The target is large ribosomal subunit protein eL18 from unclassified Candidatus Bathyarchaeota.

Target sequence: MSPRRIRSTNPELVRLIRLLKKKARENSAAIWRDLAERLSKPKRRRIAVNLSRLNRYTKGDDTVVVPGKVLGAGSIDHPVKVAAFAFSEQARLKIIKAKGKCITIPELIEMNPKGTNVKIIG

Starting nanobody sequence: EVQLVESGGGVVQPGGSLRLSCAASGFTIRPYFMYWYRQAAGIERELIASIGILGTANYVDSVKGRFTISRDNSENTMYLQMNSLRAEDTGLYYCAAEKASKNSASTDDLDYWGQGTLVTVSS

Co-folded model of the target and the binder:
């Protein structure tokens, strides 16, 4: 069901979903609509991705987006630029220690409006 | 010529405050992620804070709650407000910049580095 009425009471998530839909249209970039749909799912189906999964499916210098929360379980041994809705503090610290970057999804859109070479994990 | 120039370092007593500035010339900081690094004597340079192109700040645990990173794109300058300073905060403070669109995350790939400003916290 897309586009779907937003049912979340989290105003930050609501604003992000609306931004993604707007930017998908403005940039003719299906990746942002895909993310908006994934983030619109009910809370029980929302994505959480741990560092072991990020480590397994990325290479050094990859740019990835997680449509959900990045959790600190596991480890990551190479630099990755990670955009997500949220990071646990442990995840943030471990990504930074591996010389990677934690960014917001709005920042990812600003720096890469068409989403070229961005992997979705989750 | 492209430069990052840090200023605002000095000698301060424990519990004191300093405000560091990182002024850029030869490029505009707007599309750049900006970073503060610290190097204490005899150890490797460490990242302590970063600020994204839309102003989202990240901090390491040792400075969180005490330091505030900010940027002013119209002044082409990044800042670090350092409060509640401790002896372990003593070191050279470097700013660095990396273009946000750059497809690399390693410290060896940061585009620009400053020369550092010395902060000494002593009683």
């Amino acid at each position: 069901m897309s586009p779907r009425r937003i049912r979340s009471t989290n105003p930050e998530l609501v604003r992000l979903i609306r931004l993604l839909k707007k930017k998908a249209r403005e940039n003719s970039a299906a990746i942002w609509r895909d993310l908006a749909e994934r983030l619109s799912k009910p809370k029980r189906r929302r994505i959480a991705v741990n560092l072991s999964r990020l480590n397994r499916y990325t290479k050094g210098d990859d740019t990835v987006v997680v449509p959900g929360k990045v959790l600190g379980a596991g480890s990551i041994d190479h630099p990755v630029k990670v955009a997500a809705f949220a990071f646990s503090e442990q995840a943030r610290l471990k990504i930074i220690k591996a010389k990677g970057k934690c960014i917001t999804i709005p920042e990812l859109i600003e720096m890469n409006p068409k989403g070229t070479n961005v992997k979705i994990i989750g | 010529e492209v430069q990052l120039v840090e200023s605002g370092g000095g000698v301060v007593q424990p519990g004191g405050s300093l405000r560091l500035s990182c002024a850029a010339s030869g490029f505009t900081i707007r599309p750049y992620f900006m970073y503060w690094y610290r190097q204490a004597a005899g150890i490797e340079r460490e990242l302590i804070a970063s600020i994204g192109i839309l102003g989202t700040a990240n901090y390491v645990d040792s400075v969180k709650g005490r330091f505030t990173i900010s940027r002013d794109n119209s002044e082409n300058t990044m800042y670090l407000q350092m409060n509640s300073l401790r002896a372990e905060d003593t070191g050279l403070y470097y700013c660095a910049a990396e273009k946000a669109s750059k497809n690399s995350a390693s410290t060896d790939d940061l585009d620009y580095w400053g020369q550092g400003t010395l902060v000494t916290v002593s009683s």

All structures and binding outcomes here were computed, not measured.

## Step 1: CDR3 positions 100, 102 and 103

Given Ala100Trp + Lys102Glu + Asn103Tyr (numbered sequentially along the chain), predicted binding dropped sharply. In the starting design, the backbones of binder Ala100 and Lys102 hydrogen-bonded to target Lys81, and Ala100 rested against target Met111. The variant could not be placed reliably. Added bulk or the charge reversal may have disrupted the loop's fit, and the starting design was retained.

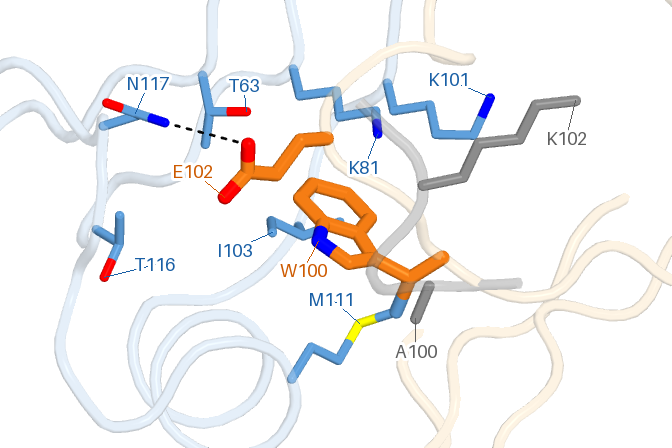
Ala100Trp and Lys102Glu near target Lys81, Lys101 and Met111, with old side chains gray, new ones orange and target residues blue. The close-ups each come from a single predicted structure, whose polar contacts are dashed; the text counts only contacts that most of the models share.

## Step 2: CDR3 position 110

The modelled interaction between the target and the Leu110Ala variant benefited. Neither side chain made a lasting contact with the target, so any effect was probably indirect, perhaps through the shape of CDR3. Elsewhere, binder Phe33, Asn58 and Lys64 gained packing against target Met111, Arg92 and Glu89 respectively, while binder Ala100 and Ser104 lost hydrogen bonds. This became the best design so far.

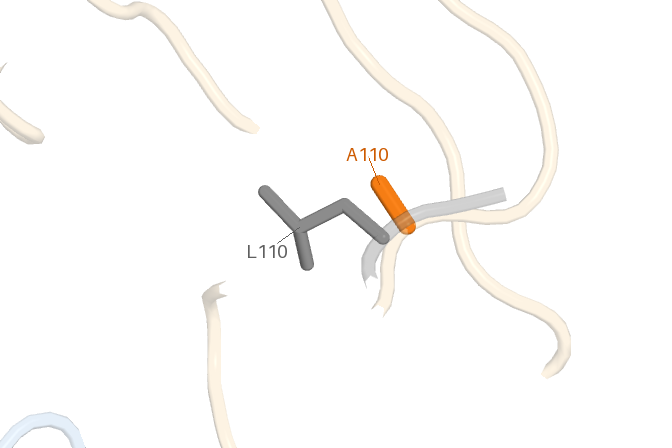
Leu110Ala, with no target residue near enough to show.

## Step 3: CDR1 and CDR3

The Phe33Asp + Ser104Lys + Ala105Arg variant was predicted to engage the target far less strongly than the best design so far did. Binder Phe33 had covered target Lys101, Ile103 and Met111, while Ala105 had nestled among target Asp61, Pro79, Val80 and Lys81. No dependable binding arrangement emerged. Putting a carboxylate against a largely nonpolar patch and long cations near target lysines were both plausible causes.

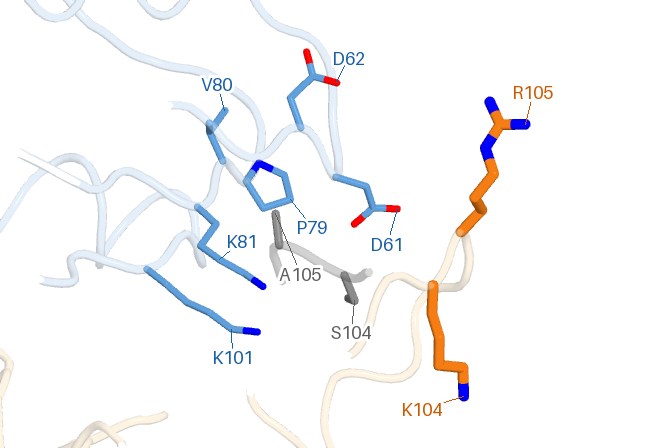
Ala105Arg and Ser104Lys laid onto the earlier design's pose, near target Asp61, Pro79, Lys81 and Lys101.

## Step 4: CDR3 position 103

With Asn103Pro, predicted binding stayed about level. The asparagine had only grazed target Thr63, and the proline only grazed target Asp61. The backbone of binder Ala105 gained a hydrogen bond to target Lys101. This peripheral position seemed to tolerate proline's restricted backbone, but the substitution was not adopted at this step.

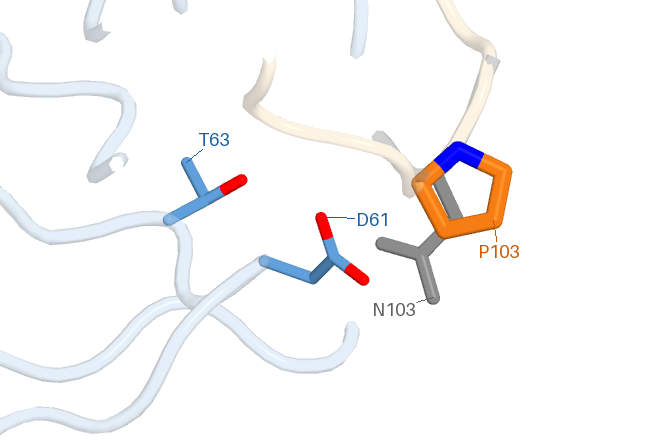
Asn103Pro beside target Asp61 and Thr63.

## Step 5: CDR3 position 105

The computed interaction between the target and the Ala105Val variant suffered. Valine still touched target Asp61, Pro79, Val80 and Lys81, but the position's backbone hydrogen bond to Asp61 disappeared. The branched side chain probably kept the loop from settling as closely as a methyl group allowed. Alanine stayed.

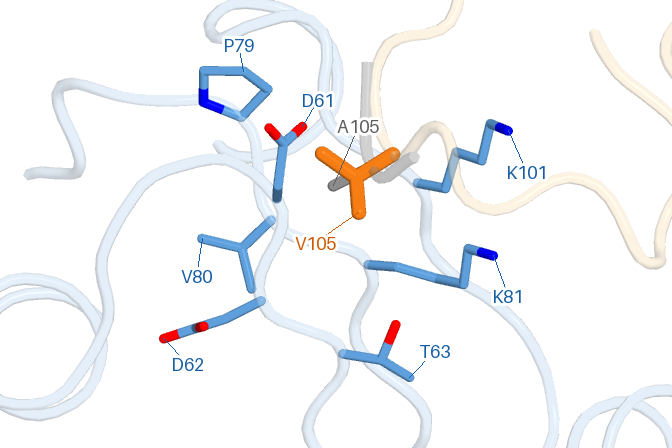
Ala105Val among target Asp61, Pro79, Val80 and Lys81.

## Step 6: CDR2 positions 54 and 56

In the prediction, the Leu54Tyr + Thr56His variant held the target less strongly than the best design so far did. Tyrosine preserved leucine's contacts with target Pro106 and Glu107 and added a hydrogen bond to target Glu110. Histidine still lay against target Thr104 but lacked threonine's backbone and side-chain hydrogen bonds to Glu107. That loss may have outweighed the gain, although neither substitution was tried alone.

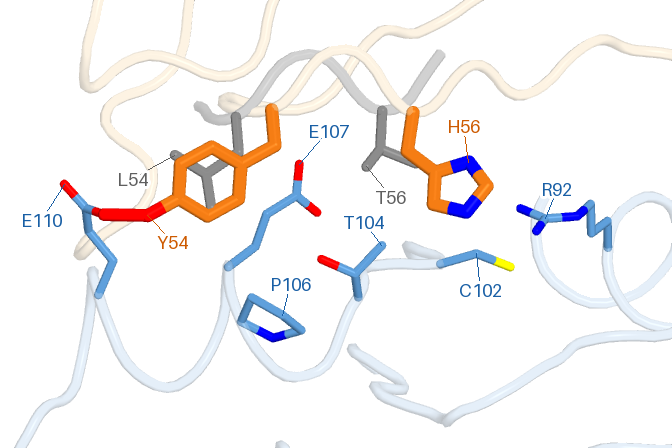
Leu54Tyr and Thr56His near target Thr104, Pro106, Glu107 and Glu110.

## Step 7: Positions 52, 101 and 108

Expected binding, given Gly52Arg + Ser101Trp + Asp108Glu, fell steeply. Binder Gly52 in CDR2 and Ser101 in CDR3 had lightly brushed target Glu107 and Met111 respectively, while Asp108 had formed a salt bridge with target Lys99. The variant gave no trustworthy model of the complex. Crowding where small residues became very large was one possible explanation.

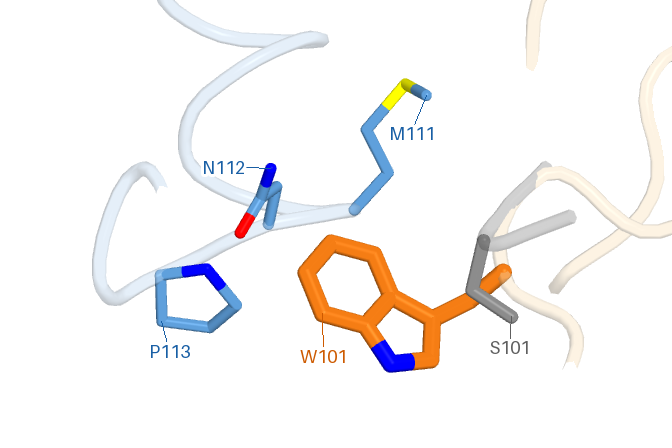
Ser101Trp laid onto the earlier design's pose, near target Met111, Asn112 and Pro113.

## Step 8: CDR2 position 58

The predicted interaction between the target and the Asn58Trp variant weakened. Asparagine had hydrogen-bonded to target Arg92 and the backbone of target Cys102 while touching Ile96. Tryptophan lay against target Arg92 and Leu93 without those bonds, and binder Leu54 and Thr56 lost hydrogen bonds to target Glu107. The large ring apparently unsettled neighbouring parts of CDR2 as well as replacing a well-placed amide.

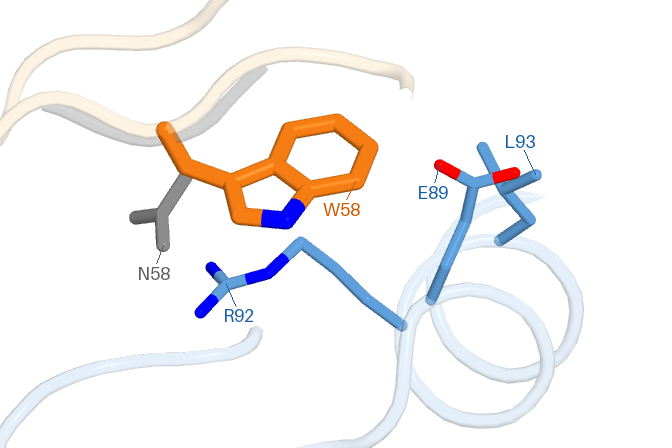
Asn58Trp near target Glu89, Arg92 and Leu93, with the old binder laid onto the new pose.

## Step 9: Positions 58, 104 and 108

The Asn58Asp + Ser104Arg + Asp108Gly variant was computed to engage the target much less strongly than the best design so far did. Binder Asp58 formed a salt bridge with target Arg92 but lacked the bond to the Cys102 backbone. Binder Arg104 lost serine's backbone hydrogen bond to target Lys101, and Gly108 gave up the salt bridge with target Lys99. The new charge pair seemed insufficient to offset these losses, whose separate costs remained unknown.

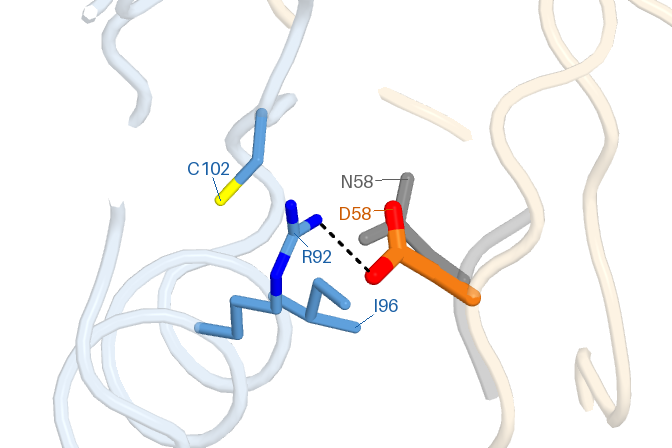
Asn58Asp beside target Arg92, Ile96 and Cys102.

## Step 10: CDR3 position 107

Given Thr107Ser, modelled binding dropped. Serine preserved the backbone-to-backbone hydrogen bond with target Lys99 but no longer leaned on target Lys101, and binder Phe33 and Asn58 also lost some packing. Binder Ala105 and Ser106 gained backbone hydrogen bonds to Lys101, yet the result suggested that threonine's methyl group was useful against that lysine. Threonine was retained.

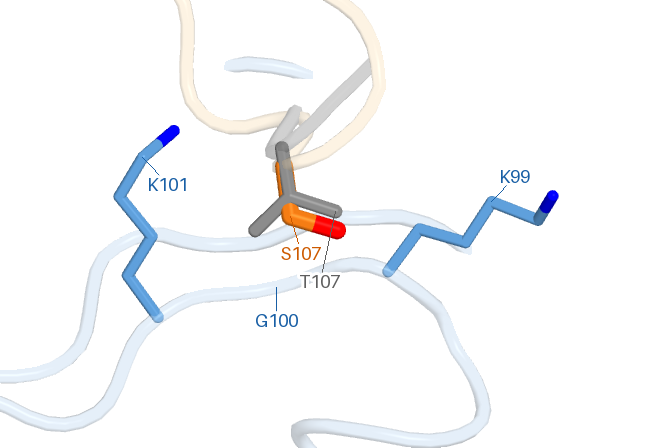
Thr107Ser alongside target Lys99, Gly100 and Lys101.

## Step 11: Positions 52, 103 and 106

The predicted interaction between the target and the Gly52Ala + Asn103Pro + Ser106Asn variant benefited. Binder Asn106 kept serine's contact with target Pro79 and added a backbone hydrogen bond to target Asp61, while Ala52 and Pro103 made only glancing contacts. Binder Ala100, Ser104 and Ala105 gained hydrogen bonds to target Lys81, Asp61 and Lys101 respectively. Against that, binder Phe33 left target Met111, and Ile53 lost its bond to target Glu107.

A better-seated CDR3 was the likely explanation. Asn103Pro alone had been neutral, so the gain presumably needed at least one of the other substitutions. All three were carried forward.

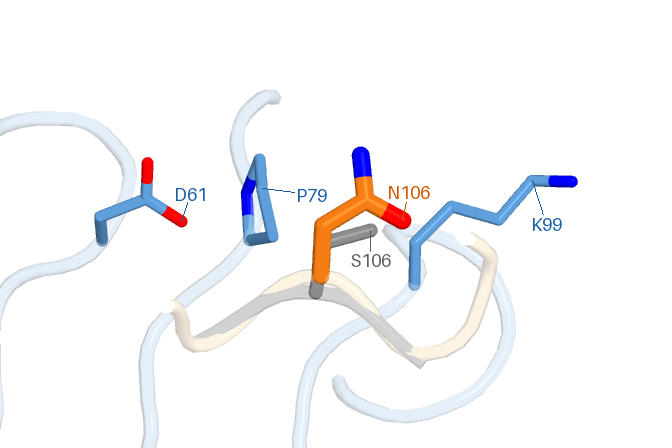
Ser106Asn near target Asp61, Pro79 and Lys99.

## Step 12: CDR3 positions 105 to 107

As modelled, the Ala105Pro + Asn106Ser + Thr107Leu variant engaged the target far less strongly than the best design so far did. This stretch lost its backbone hydrogen bonds to target Asp61, Lys99 and Lys101, along with much of its packing, and binder Asp108 lost its salt bridge. Proline has no backbone NH to donate and may have contributed, but its effect could not be separated from the others.

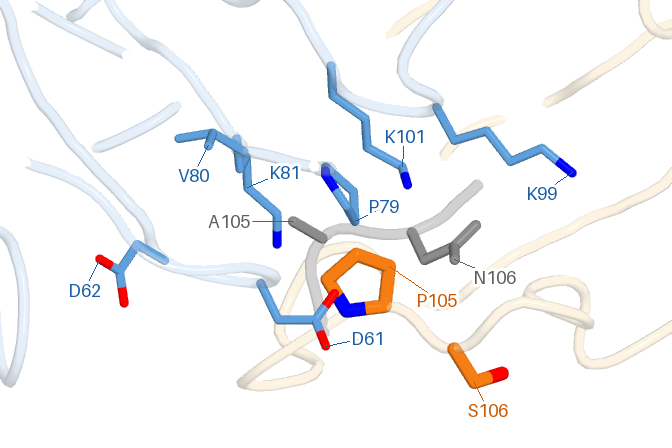
Ala105Pro and Asn106Ser near target Asp61, Pro79, Lys99 and Lys101.

## Step 13: CDR2 position 58 again

With Asn58Tyr, predicted binding dropped sharply. Tyrosine touched target Arg92 and Cys102 but hydrogen-bonded to neither, and the contact with target Ile96 vanished. As with tryptophan, the binder's framework Asp61 came close to the similarly charged target Glu89. Both aromatic substitutions pointed to a site suited to a compact, hydrogen-bonding side chain.

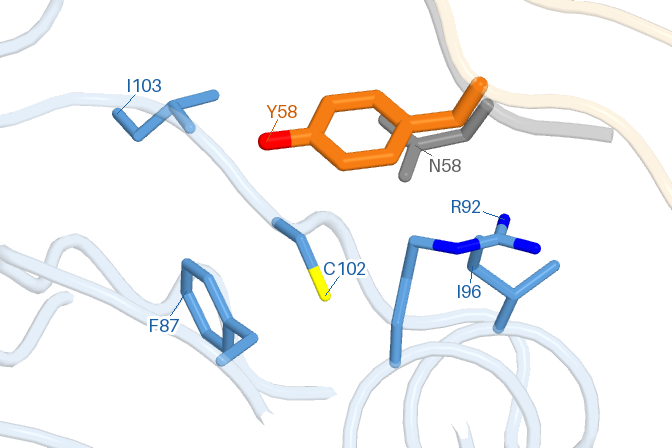
Asn58Tyr among target Arg92, Ile96 and Cys102.

## Step 14: Positions 35 and 103

The computed interaction between the target and the Tyr35Asp + Pro103Asn variant suffered. In CDR1, Asp35 turned tyrosine's faint contact with target Lys101 into a salt bridge, while the restored Asn103 made no persistent contact. Despite some added packing elsewhere, binder Asn58 lost its hydrogen bond to target Arg92, and Ala100 and Lys102 lost theirs to target Lys81. Either substitution could have shifted the loops, and neither was kept.

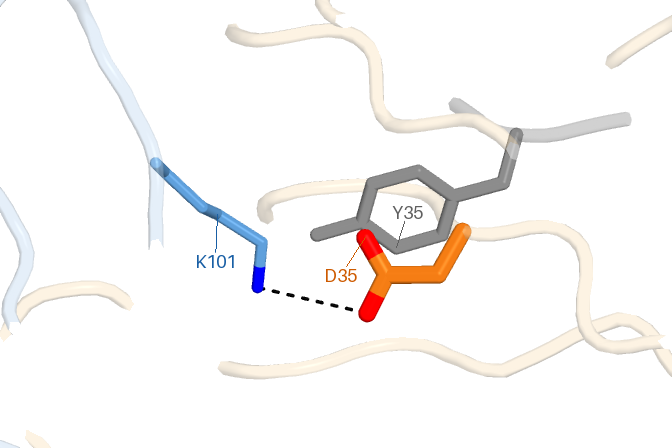
Tyr35Asp beside target Lys101.

## Step 15: CDR3 position 106

The Asn106Leu variant was expected to bind less strongly than the best design so far did. Leucine retained the backbone hydrogen bond to target Asp61 and the contact with Pro79, and also reached target Lys99. Binder Phe33 regained target Met111, while Ala100 lost its bond to target Lys81. These mixed changes did not clearly explain the decline, and asparagine stayed.

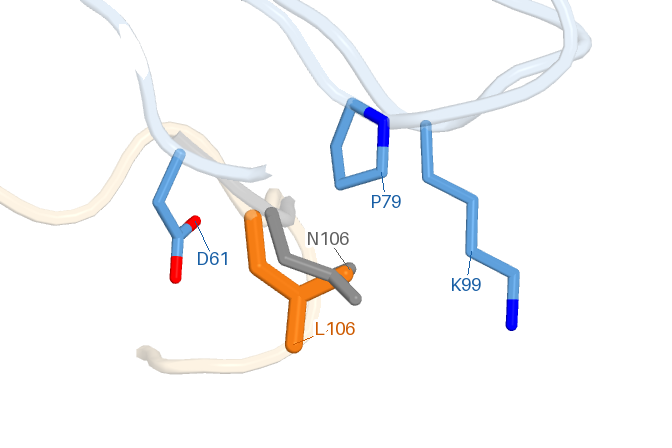
Asn106Leu near target Asp61, Pro79 and Lys99.

## Step 16: CDR3 position 99

Given Lys99Leu in the binder, predicted binding stayed roughly level. Neither residue touched the target consistently, and contacts elsewhere were unchanged. The charge here seemed to matter little to the interface, and the substitution was not carried forward.

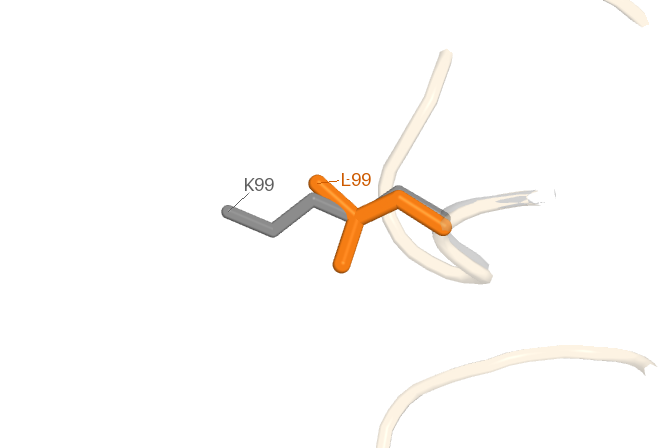
Binder Lys99Leu, with no target residue close enough to appear.

## Step 17: Positions 28 and 110

The modelled interaction between the target and the Thr28Ser + Ala110Val variant improved. Neither the CDR1 nor the CDR3 position had a stable target contact before or after. Binder Phe33 regained its contact with target Met111, while Ala100 and Ala105 lost backbone hydrogen bonds to target Lys81 and Lys101 respectively. The contacts did not explain the gain or show which substitution produced it. Both were kept.

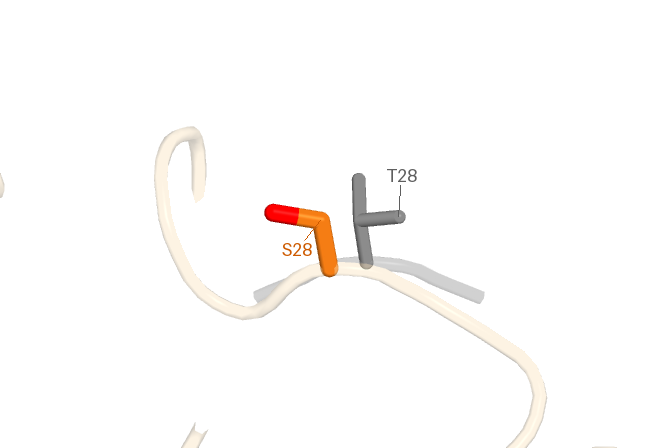
Thr28Ser, with no target residue near enough to draw.

## What the predictions favor

Step 17 gave the best design overall, predicted to bind far better than the start and with a confidently modelled interface. Relative to the start, it carried Thr28Ser + Gly52Ala + Asn103Pro + Ser106Asn + Leu110Val.

Final nanobody sequence: EVQLVESGGGVVQPGGSLRLSCAASGFSIRPYFMYWYRQAAGIERELIASIAILGTANYVDSVKGRFTISRDNSENTMYLQMNSLRAEDTGLYYCAAEKASKPSANTDDVDYWGQGTLVTVSS

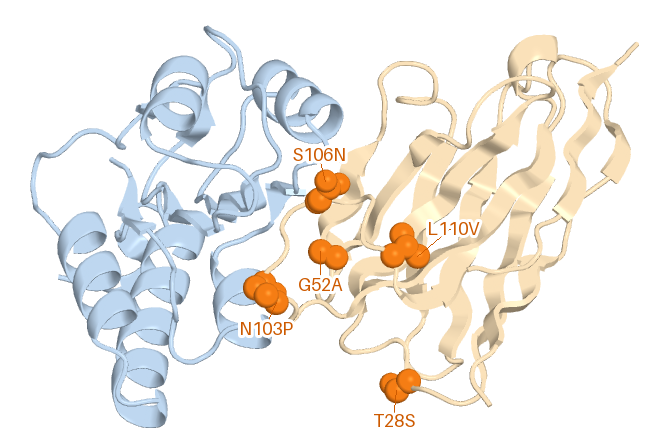
The whole final complex, with the target pale blue, the binder pale orange and side chains that differ from the start as orange spheres.

The predictions favored a CDR3 whose backbone could hydrogen-bond to target Asp61, Lys81, Lys99 and Lys101. Single substitutions supported a small alanine over valine at binder position 105, a polar asparagine over leucine at 106, and threonine over serine at 107. The best design also kept small residues at binder positions 100 and 104, with binder Glu98 and Asp108 paired with target Lys101 and Lys99, though none of these was tested alone.

In CDR2, the clearest preference was for Asn58, whose compact amide linked target Arg92 and the Cys102 backbone. Binder residues 54 to 56 held target Glu107 through their backbones and the Thr56 hydroxyl. Binder Phe33, Ile53 and Leu54 supplied nonpolar packing around target Ile103, Met111 and Pro106, and framework Lys64 paired with target Glu89. Away from the interface, alanine was favored over leucine at binder position 110, and the best design had valine there.

The predictions argued against aromatic residues at binder position 58 and against combinations that put bulky or long charged side chains in place of small interface residues. Variants that gained a salt bridge while losing established hydrogen bonds also fared worse. Overall, the modelled target favored compact side chains that let the CDR2 and CDR3 backbones lie close against it.